# Shaping a minibinder against an Lrp/AsnC ligand-binding domain

The target was an Lrp/AsnC ligand binding domain-containing protein from Chromobacteriaceae, and the sequence used may represent just one of its domains.

Target sequence: MPIRCLIELTVKNPEYYAVVEQIRNMPEVVECASITGSSGLMIRVAVDTMSSLQALIARLMQYGDTQTSIIIDMPVPARLPTLPEHD

Starting minibinder, 92 residues: MEERIKTITFNFNPDFDLEEIAEFLKEFVKNLLGSSVTVEIKIEEEDGEEEIEFVVKTDDKDKEDEYVEVKLVKKEDGSVELEIQIKEKEES

Predicted structure:
């Protein structure tokens, strides 16, 4: 069973776009969203072990502060939204 | 002189006990600071509540300027927040 996490990264390094390119190349990353606030990135990841998680966090902490939350359940799984049609 | 502070926070669900969290912390800090790191767990009880402190020590005099503070909060639902602050002095 993979370990799934949400990681909030507050980027302090002025090379914001370079950080995003590094994250794009990380195979552990399922998605990454740029969010409003203090140059924040919200990163959804999946890793196979706690050791792999630690290595990922050690890489990310070079760019700024991290906050990692372990996903314990997905009561609403990822899906495309259903949007209302114009009448 | 300003200190550089890096904050790393982990939120653990109740399935993790304190020994598992302590081993996680020990390996994480060891990887960051090298092999000269000792992690001690202090459990203090006040009025029926446990306060848990992780004390991180290093024998390496070259790394005395690197300081790790660890705060752990055990919530009523059993979940645990582990906050690690790494304080580094910038030398220039």
């Amino acid at each position: 069973m993979p370990i799934r996490c949400l990681i909030e990264l507050t980027v302090k390094n002025p090379e914001y776009y370079a950080v995003v390119e590094q994250i794009r190349n990380m195979p552990e990353v399922v998605e990454c969203a740029s969010i409003t606030g203090s140059s924040g990135l919200m990163i959804r990841v999946a890793v196979d072990t706690m050791s792999s998680l630690q290595a990922l966090i050690a890489r990310l902490m070079q760019y700024g502060d991290t906050q990692t939350s372990i996903i314990i359940d997905m009561p609403v799984p990822a899906r495309l939204p259903t949007l209302p049609e114009h009448d | 002189m300003e200190e550089r502070i890096k904050t790393i926070t982990f939120n653990f669900n109740p399935d993790f006990d304190l020994e598992e969290i302590a081993e996680f912390l020990k390996e994480f800090v060891k990887n960051l600071l090298g092999s000269s790191v000792t992690v001690e767990i202090k459990i203090e009880e006040e009025d029926g509540e446990e306060e848990i402190e992780f004390v991180v020590k290093t024998d390496d005099k070259d790394k005395e300027d690197e300081y790790v503070e660890v705060k752990l909060v055990k919530k009523e639902d059993g979940s645990v927040e582990l906050e690690i602050q790494i304080k580094e002095k910038e030398e220039s």

The site combined a target strand, D65 to I70, with a neighbouring target helix bearing M50, Q54, I57 and M61. The binder's first strand paired with that strand through backbone hydrogen bonds, while its first helix lay against the target helix.

All structures and binding effects described here were computed, and none was measured. Each variant was built from and compared with the reference, meaning the best design up to that point. Substitutions always refer to the binder.

## 1. T9I + F10V + N11H

On the binder's first strand, T9 touched target Q67, F10 touched target I57 and T68, and N11 hydrogen-bonded to target T68 and S69. Predicted binding was improved, and this variant became the reference.

Backbone pairing persisted. I9 and H11 both lay against target Q67, the bond to target S69 disappeared, and V10 touched only target T68. Binder F12 gained target M50, while binder F24 reached target L53 and I57 but lost a backbone hydrogen bond to target Q54. The smaller valine may have let the helices settle differently, although no substitution was tested alone.

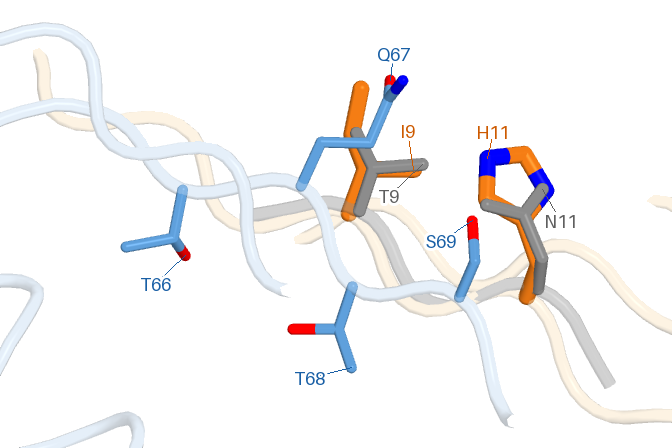
N11H and T9I beside target T66, Q67, T68 and S69, with old side chains gray, new ones orange and target residues blue. Here and below, any dashes link polar atoms that lie close in one sampled model; the text counts only contacts that most of the models share.

## 2. I8W

Binder I8, on the pairing strand, rested against target I57 and M61. Tryptophan was predicted to be strongly deleterious. No reliable bound arrangement emerged, suggesting that its large double ring did not fit between the strand and the target helix.

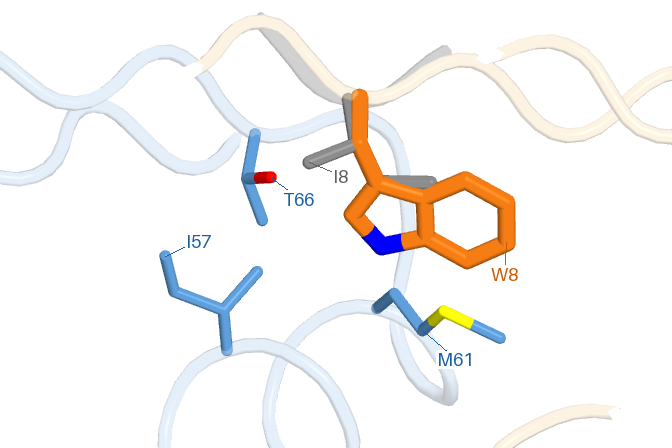
I8W laid onto the earlier design's pose, with target I57, M61 and T66.

## 3. T7R

Binder strand residue T7 touched target D65 and made backbone hydrogen bonds to target D65 and T66. Predicted binding was essentially unchanged, so the reference stayed. Arginine lost the packing but kept both bonds, which probably mattered more than the side chain did.

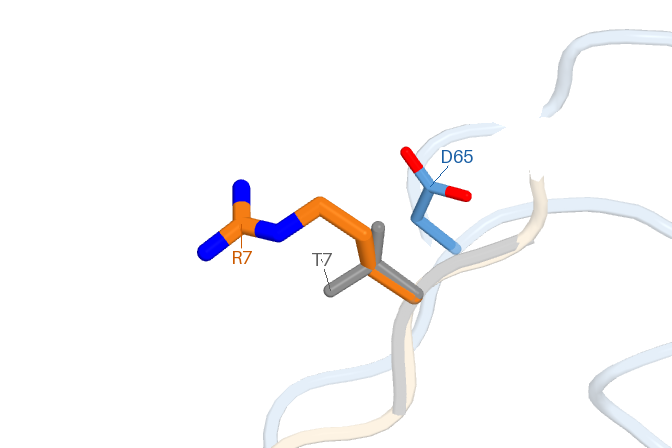
T7R beside target D65.

## 4. F28L

From the binder's first helix, F28 contacted target Q54, I57, A58 and M61. Leucine was predicted to be beneficial and was carried forward.

L28 touched only target Q54 and A58, but binder N31 and L32 now reached target A58 as well. Alanine's small side chain lets helices approach closely, and removing the bulky ring may have allowed a snugger fit.

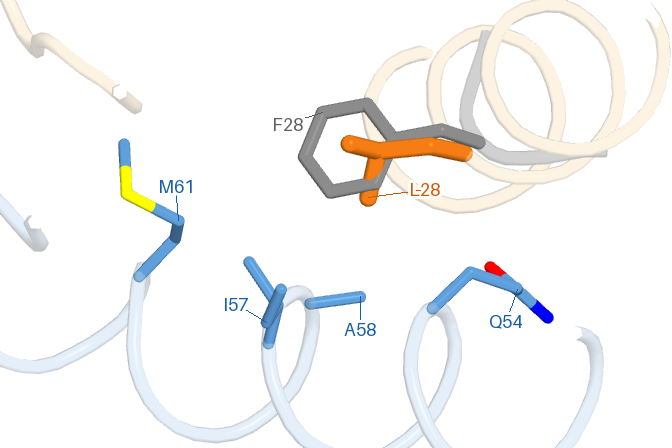
F28L facing target Q54, I57, A58 and M61.

## 5. T7S + F24Y

Binder T7 sat beside target D65 and T66, while helix residue F24 nestled against target M50, L53 and Q54. The pair sharply reduced predicted binding and was discarded.

The binder could not be placed with confidence. Tyrosine's hydroxyl may have been costly to bury against a largely nonpolar patch, but an effect of T7S could not be excluded.

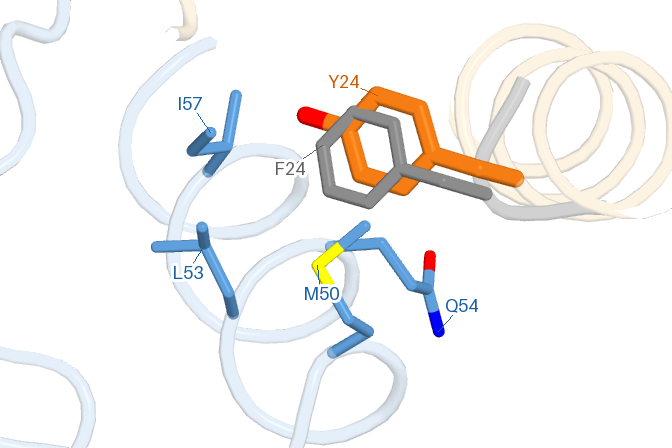
F24Y overlaid on the earlier design's pose, with target M50, L53, Q54 and I57.

## 6. T7N + E20Q + F24Y

Binder T7 and F24 had the contacts just described, and E20, on the binder's first helix, only grazed target M50. This combination was predicted to be strongly deleterious, leaving no dependable model of the complex. Sharing F24Y with the previous variant cast further suspicion on tyrosine, though both variants also altered position 7.

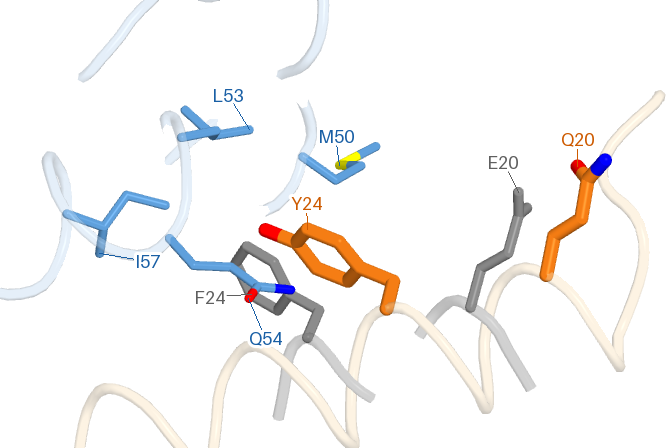
F24Y and E20Q near target M50, L53, Q54 and I57.

## 7. K6Y + T7R + I9T + L28F

Along the binder strand, K6, T7 and I9 touched target M61, D65 and Q67, respectively, while helix residue L28 met target Q54 and A58. Predicted binding was greatly reduced, and the binder's placement became uncertain. Undoing the favorable F28L plausibly contributed, but the four effects could not be separated.

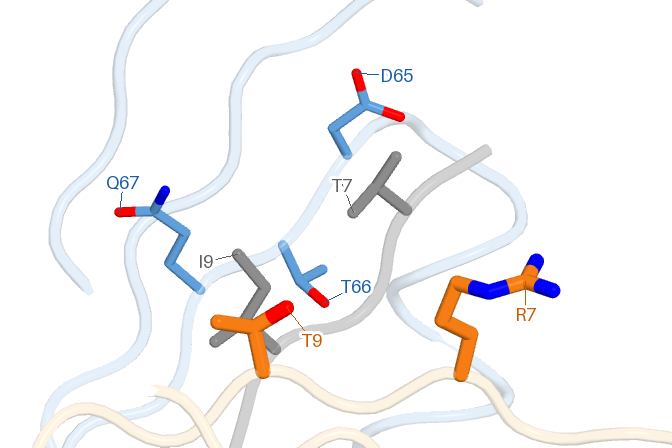
I9T and T7R alongside target D65, T66 and Q67.

## 8. T7R

This substitution recurred alone, now with binder L28 present, at a threonine that still contacted target D65 and T66. It was predicted to be neutral and was not adopted.

R7 preserved the backbone bonds and the packing against target D65, although binder H11 lost a hydrogen bond to target Q67. Despite the opposite charges, no salt bridge appeared between the arginine and the aspartate.

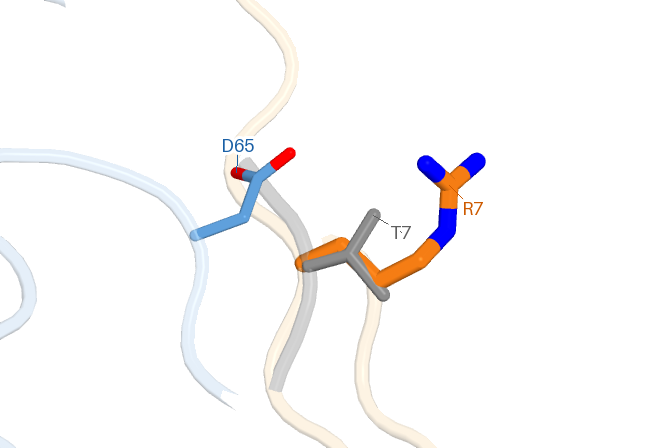
T7R next to target D65.

## 9. K6A + E27N

Binder K6 leaned on target M61, and helix residue E27 hydrogen-bonded to target S51 while touching target S51 and Q54. Together the substitutions were predicted to be highly deleterious.

No trustworthy complex was obtained. Both replacements were shorter and may have fallen out of reach of their partners, and asparagine also suits helices less well than glutamate.

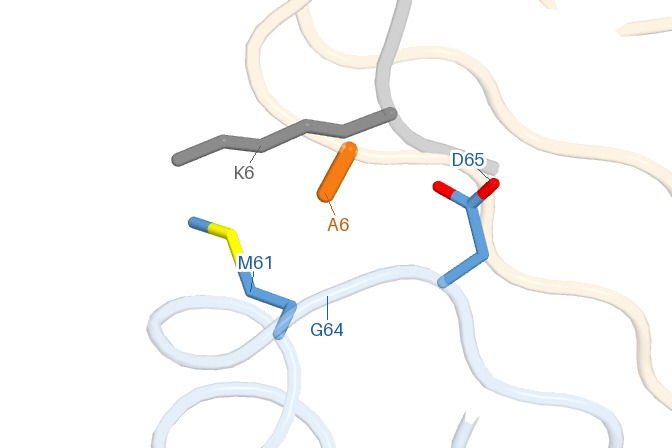
K6A near target M61, G64 and D65.

## 10. I8S + F16Y

Binder I8 contacted target I57 and M61, and F16, in the loop after the first strand, touched target M50 and I70. Predicted binding was improved, making this the new reference.

S8 gave up target I57, kept target M61 and added a hydrogen bond to target T66. Y16 retained the phenylalanine's contacts. A small side chain with a satisfied hydroxyl may have suited the tight space at position 8, although the gain belonged to the pair.

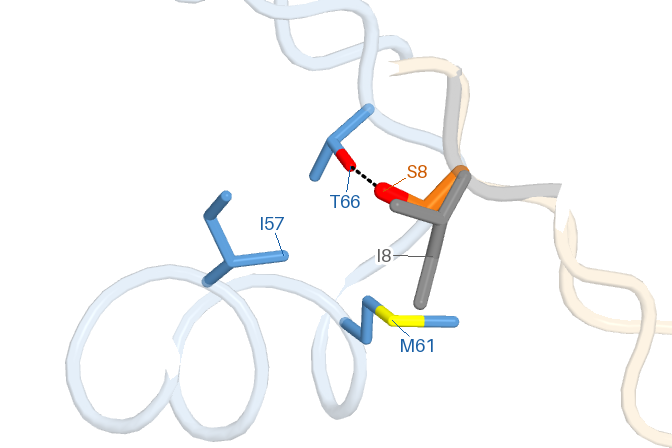
I8S among target I57, M61 and T66.

## 11. K6H + I9Q + L28V

Binder K6 now only brushed target M61, Q62 and D65. Binder I9 lay against target Q67, and L28 against target Q54 and A58. The variant showed a large reduction in predicted binding.

H6 touched target M61 and hydrogen-bonded to its backbone, and Q9 kept the isoleucine's contacts. However, V28 lost target A58, binder H11 stopped packing against target Q67, and binder E27 lost its bond to target S51. Valine, shorter and less favorable in helices than leucine, may have loosened the interface. An added hydrogen bond did not guarantee a better design.

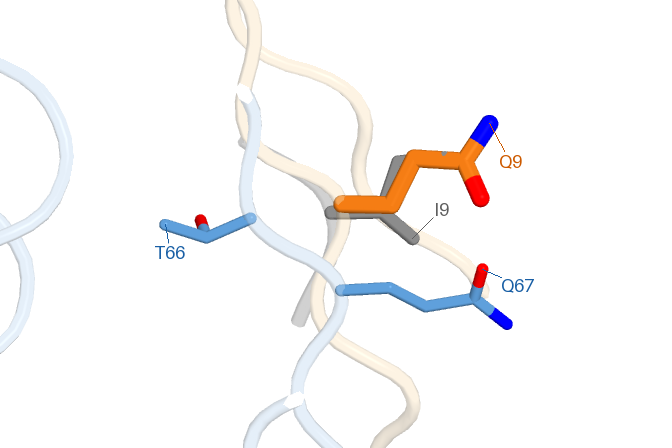
I9Q beside target T66 and Q67.

## 12. S8I + I9T + F24Q + L28F

On the binder strand, S8 contacted target M61 and T66, and I9 touched target Q67. On the binder helix, F24 covered target M50, L53, Q54 and I57, and L28 met target Q54 and A58. The set was predicted to be severely deleterious.

The complex could not be modelled reliably. Three substitutions reversed earlier accepted changes, and the fourth put a polar amide opposite hydrophobic residues, so several causes were plausible.

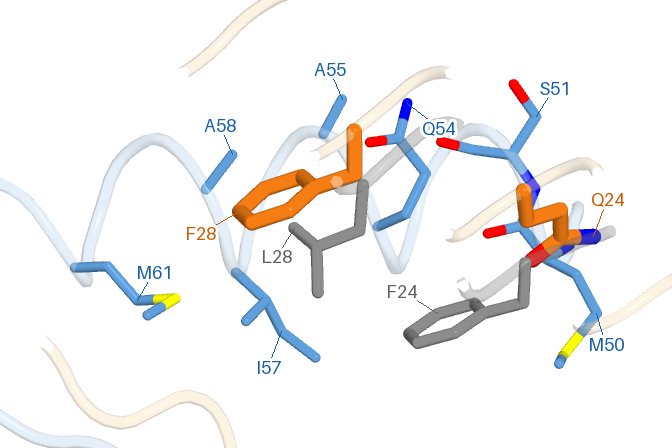
L28F and F24Q laid onto the earlier design's pose, with target residues including M50, Q54, I57, A58 and M61.

## 13. N13Q + F24M

Binder loop residue N13 touched target I72, while F24 occupied the patch around target M50 and I57. Predicted binding was greatly reduced, with no convincing bound position. Methionine is hydrophobic but flexible, so the patch may have required a flat, rigid ring, though N13Q could also have been responsible.

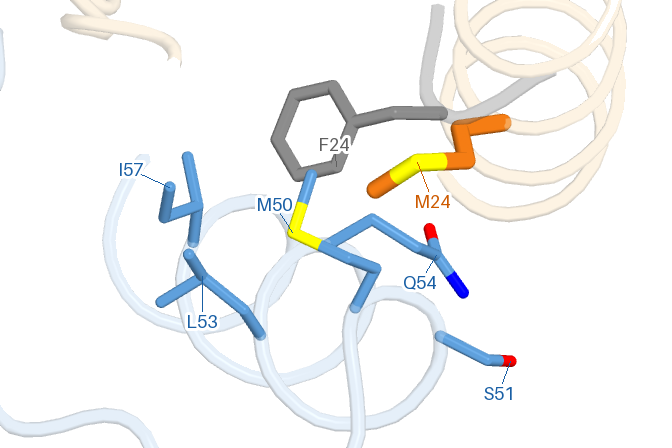
F24M superimposed on the earlier design's pose, with target M50, S51, L53, Q54 and I57.

## 14. T7H + S8F

Binder T7 adjoined target D65, and S8 touched target M61 and hydrogen-bonded to target T66. Replacing both was predicted to be strongly deleterious.

The binding geometry was left unresolved. Phenylalanine removed the hydroxyl and added bulk where tryptophan had fared poorly, making crowding a likely cause, although T7H was never tested alone.

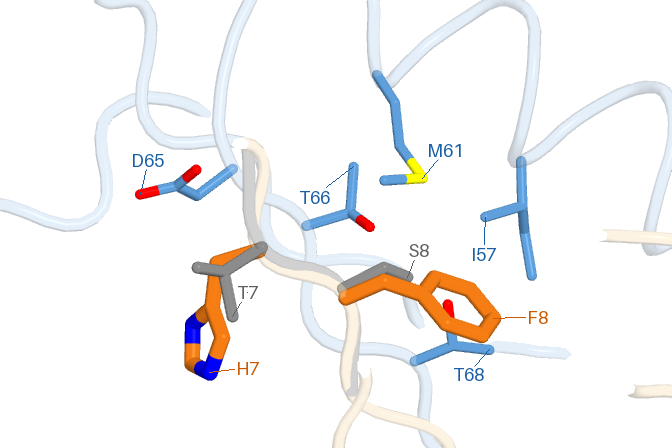
T7H and S8F with target I57, M61, D65, T66 and T68.

## 15. E3V + T7R + N31T + E51V

Binder E3 and E51, on the first and third strands, had no lasting target contact. Binder T7 contacted target D65 and T66, and helix residue N31 hydrogen-bonded to target Q54 and touched target A58. The combination was predicted to be beneficial, and all four substitutions entered the reference.

R7 and T31 reproduced the old contacts, and neither valine engaged the target, so contacts did not explain the gain. Valine's preference for strands, or the binder's reduced negative charge, might have helped.

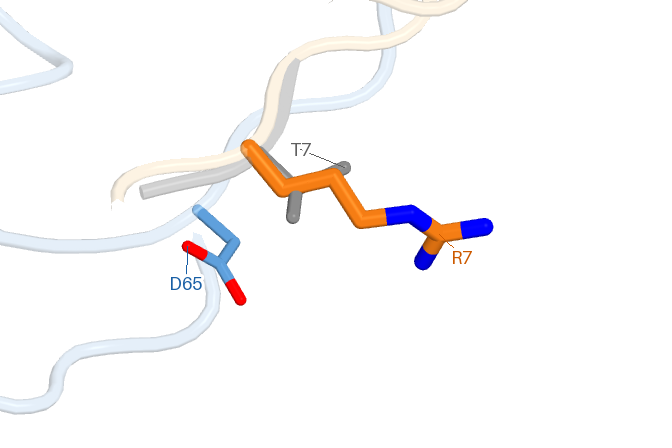
T7R with target D65.

## 16. E2K + E83K

Neither binder E2, on the first strand, nor E83, on the fifth, consistently touched the target. These charge reversals reduced predicted binding and were not kept.

The lysines also stayed off the interface. Binder F12 gained target I70 and binder L28 gained a backbone hydrogen bond to target Q54, while binder H11 lost its hydrogen bond to target Q67. These mixed shifts offered no clear explanation.

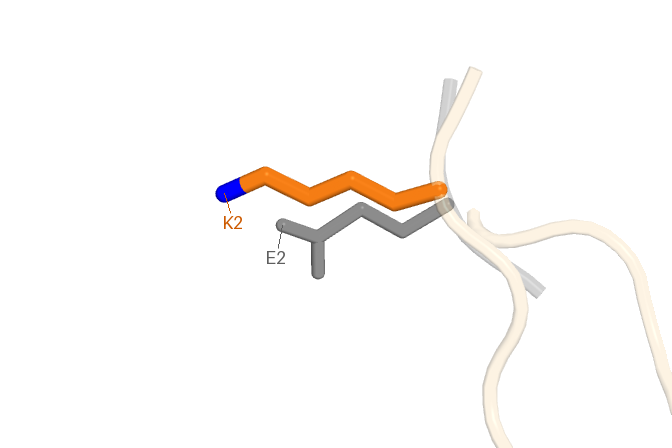
E2K, with no target residue close enough to draw.

## 17. I43K

Binder I43, on the second strand, made no persistent contact with the target. Predicted binding was about the same, and the reference stood. Lysine made no such contact either, which was probably why it was tolerated.

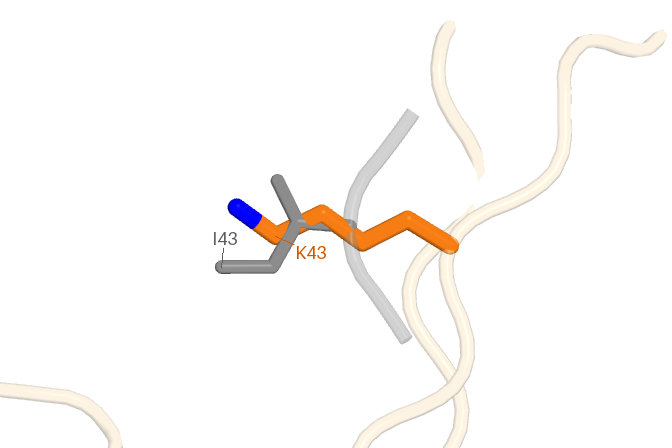
I43K, with no target residue within drawing range.

## 18. I21L + E49D + Q85K

Binder I21, E49 and Q85 lay on the first helix, third strand and fifth strand, all without stable target contacts. Changing them was predicted to be strongly deleterious, so the reference was retained.

The new residues did not engage the target, but binder E27 lost its hydrogen bond to target S51. That alone hardly explained so large an effect, and a disturbance of the binder's own fold was possible.

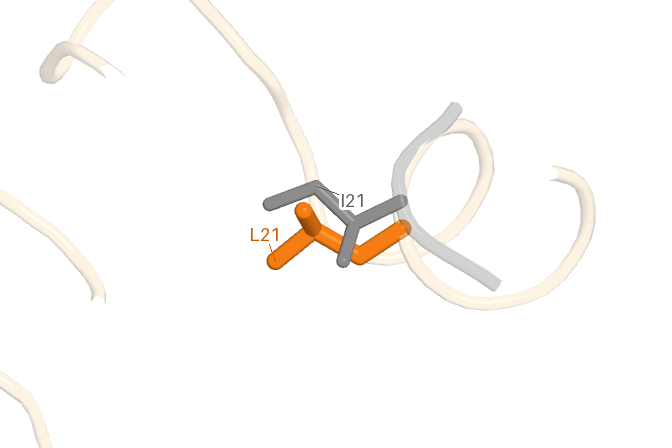
I21L, with no target residue near enough to show.

## The best design and its lessons

Variant 15 was the best overall, with predicted binding greatly improved over the start. It carried E3V + T7R + I8S + T9I + F10V + N11H + F16Y + F28L + N31T + E51V, and its interface was modelled with confidence.

Final sequence: MEVRIKRSIVHFNPDYDLEEIAEFLKELVKTLLGSSVTVEIKIEEEDGEEVIEFVVKTDDKDKEDEYVEVKLVKKEDGSVELEIQIKEKEES

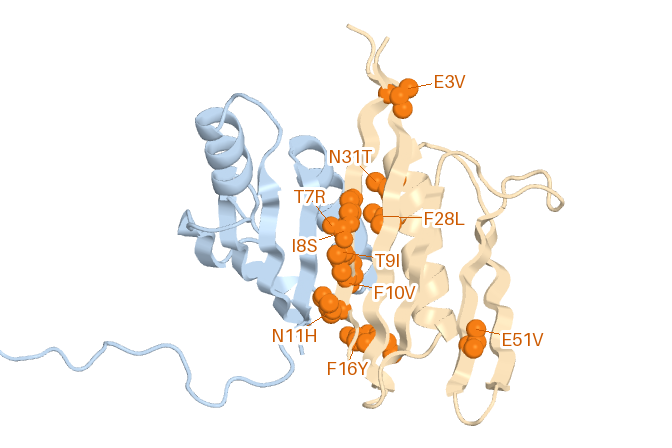
The whole final complex, with the target pale blue, the binder pale orange and side chains that differ from the start as orange spheres.

The predictions favored a binder strand whose positions 7, 9 and 11 paired with the backbone of target T66 and T68. Position 7 accepted threonine or arginine, and position 8 did best in designs with a small serine bonded to target T66. Binder I9, V10 and H11 were favored as a group over target Q67 and T68. Flanking them, binder K6 met target M61 and Q62, N13 met target I72, and aromatic F12 and Y16 covered target M50.

On the binder helix, the predictions favored phenylalanine at 24 against target M50, L53, Q54 and I57, and medium-sized leucine at 28 against target Q54 and A58. Polar binder residues E27 and T31 supplied hydrogen bonds to target S51 and Q54, while hydrophobic L32 covered target A58 and M61.

The predictions argued against large aromatics at binder position 8 and phenylalanine at 28. On the weaker evidence of combined substitutions, they also disfavored valine at 28, replacing F24, and shortening K6 and E27 together. Even positions with no target contact could not be assumed free to change.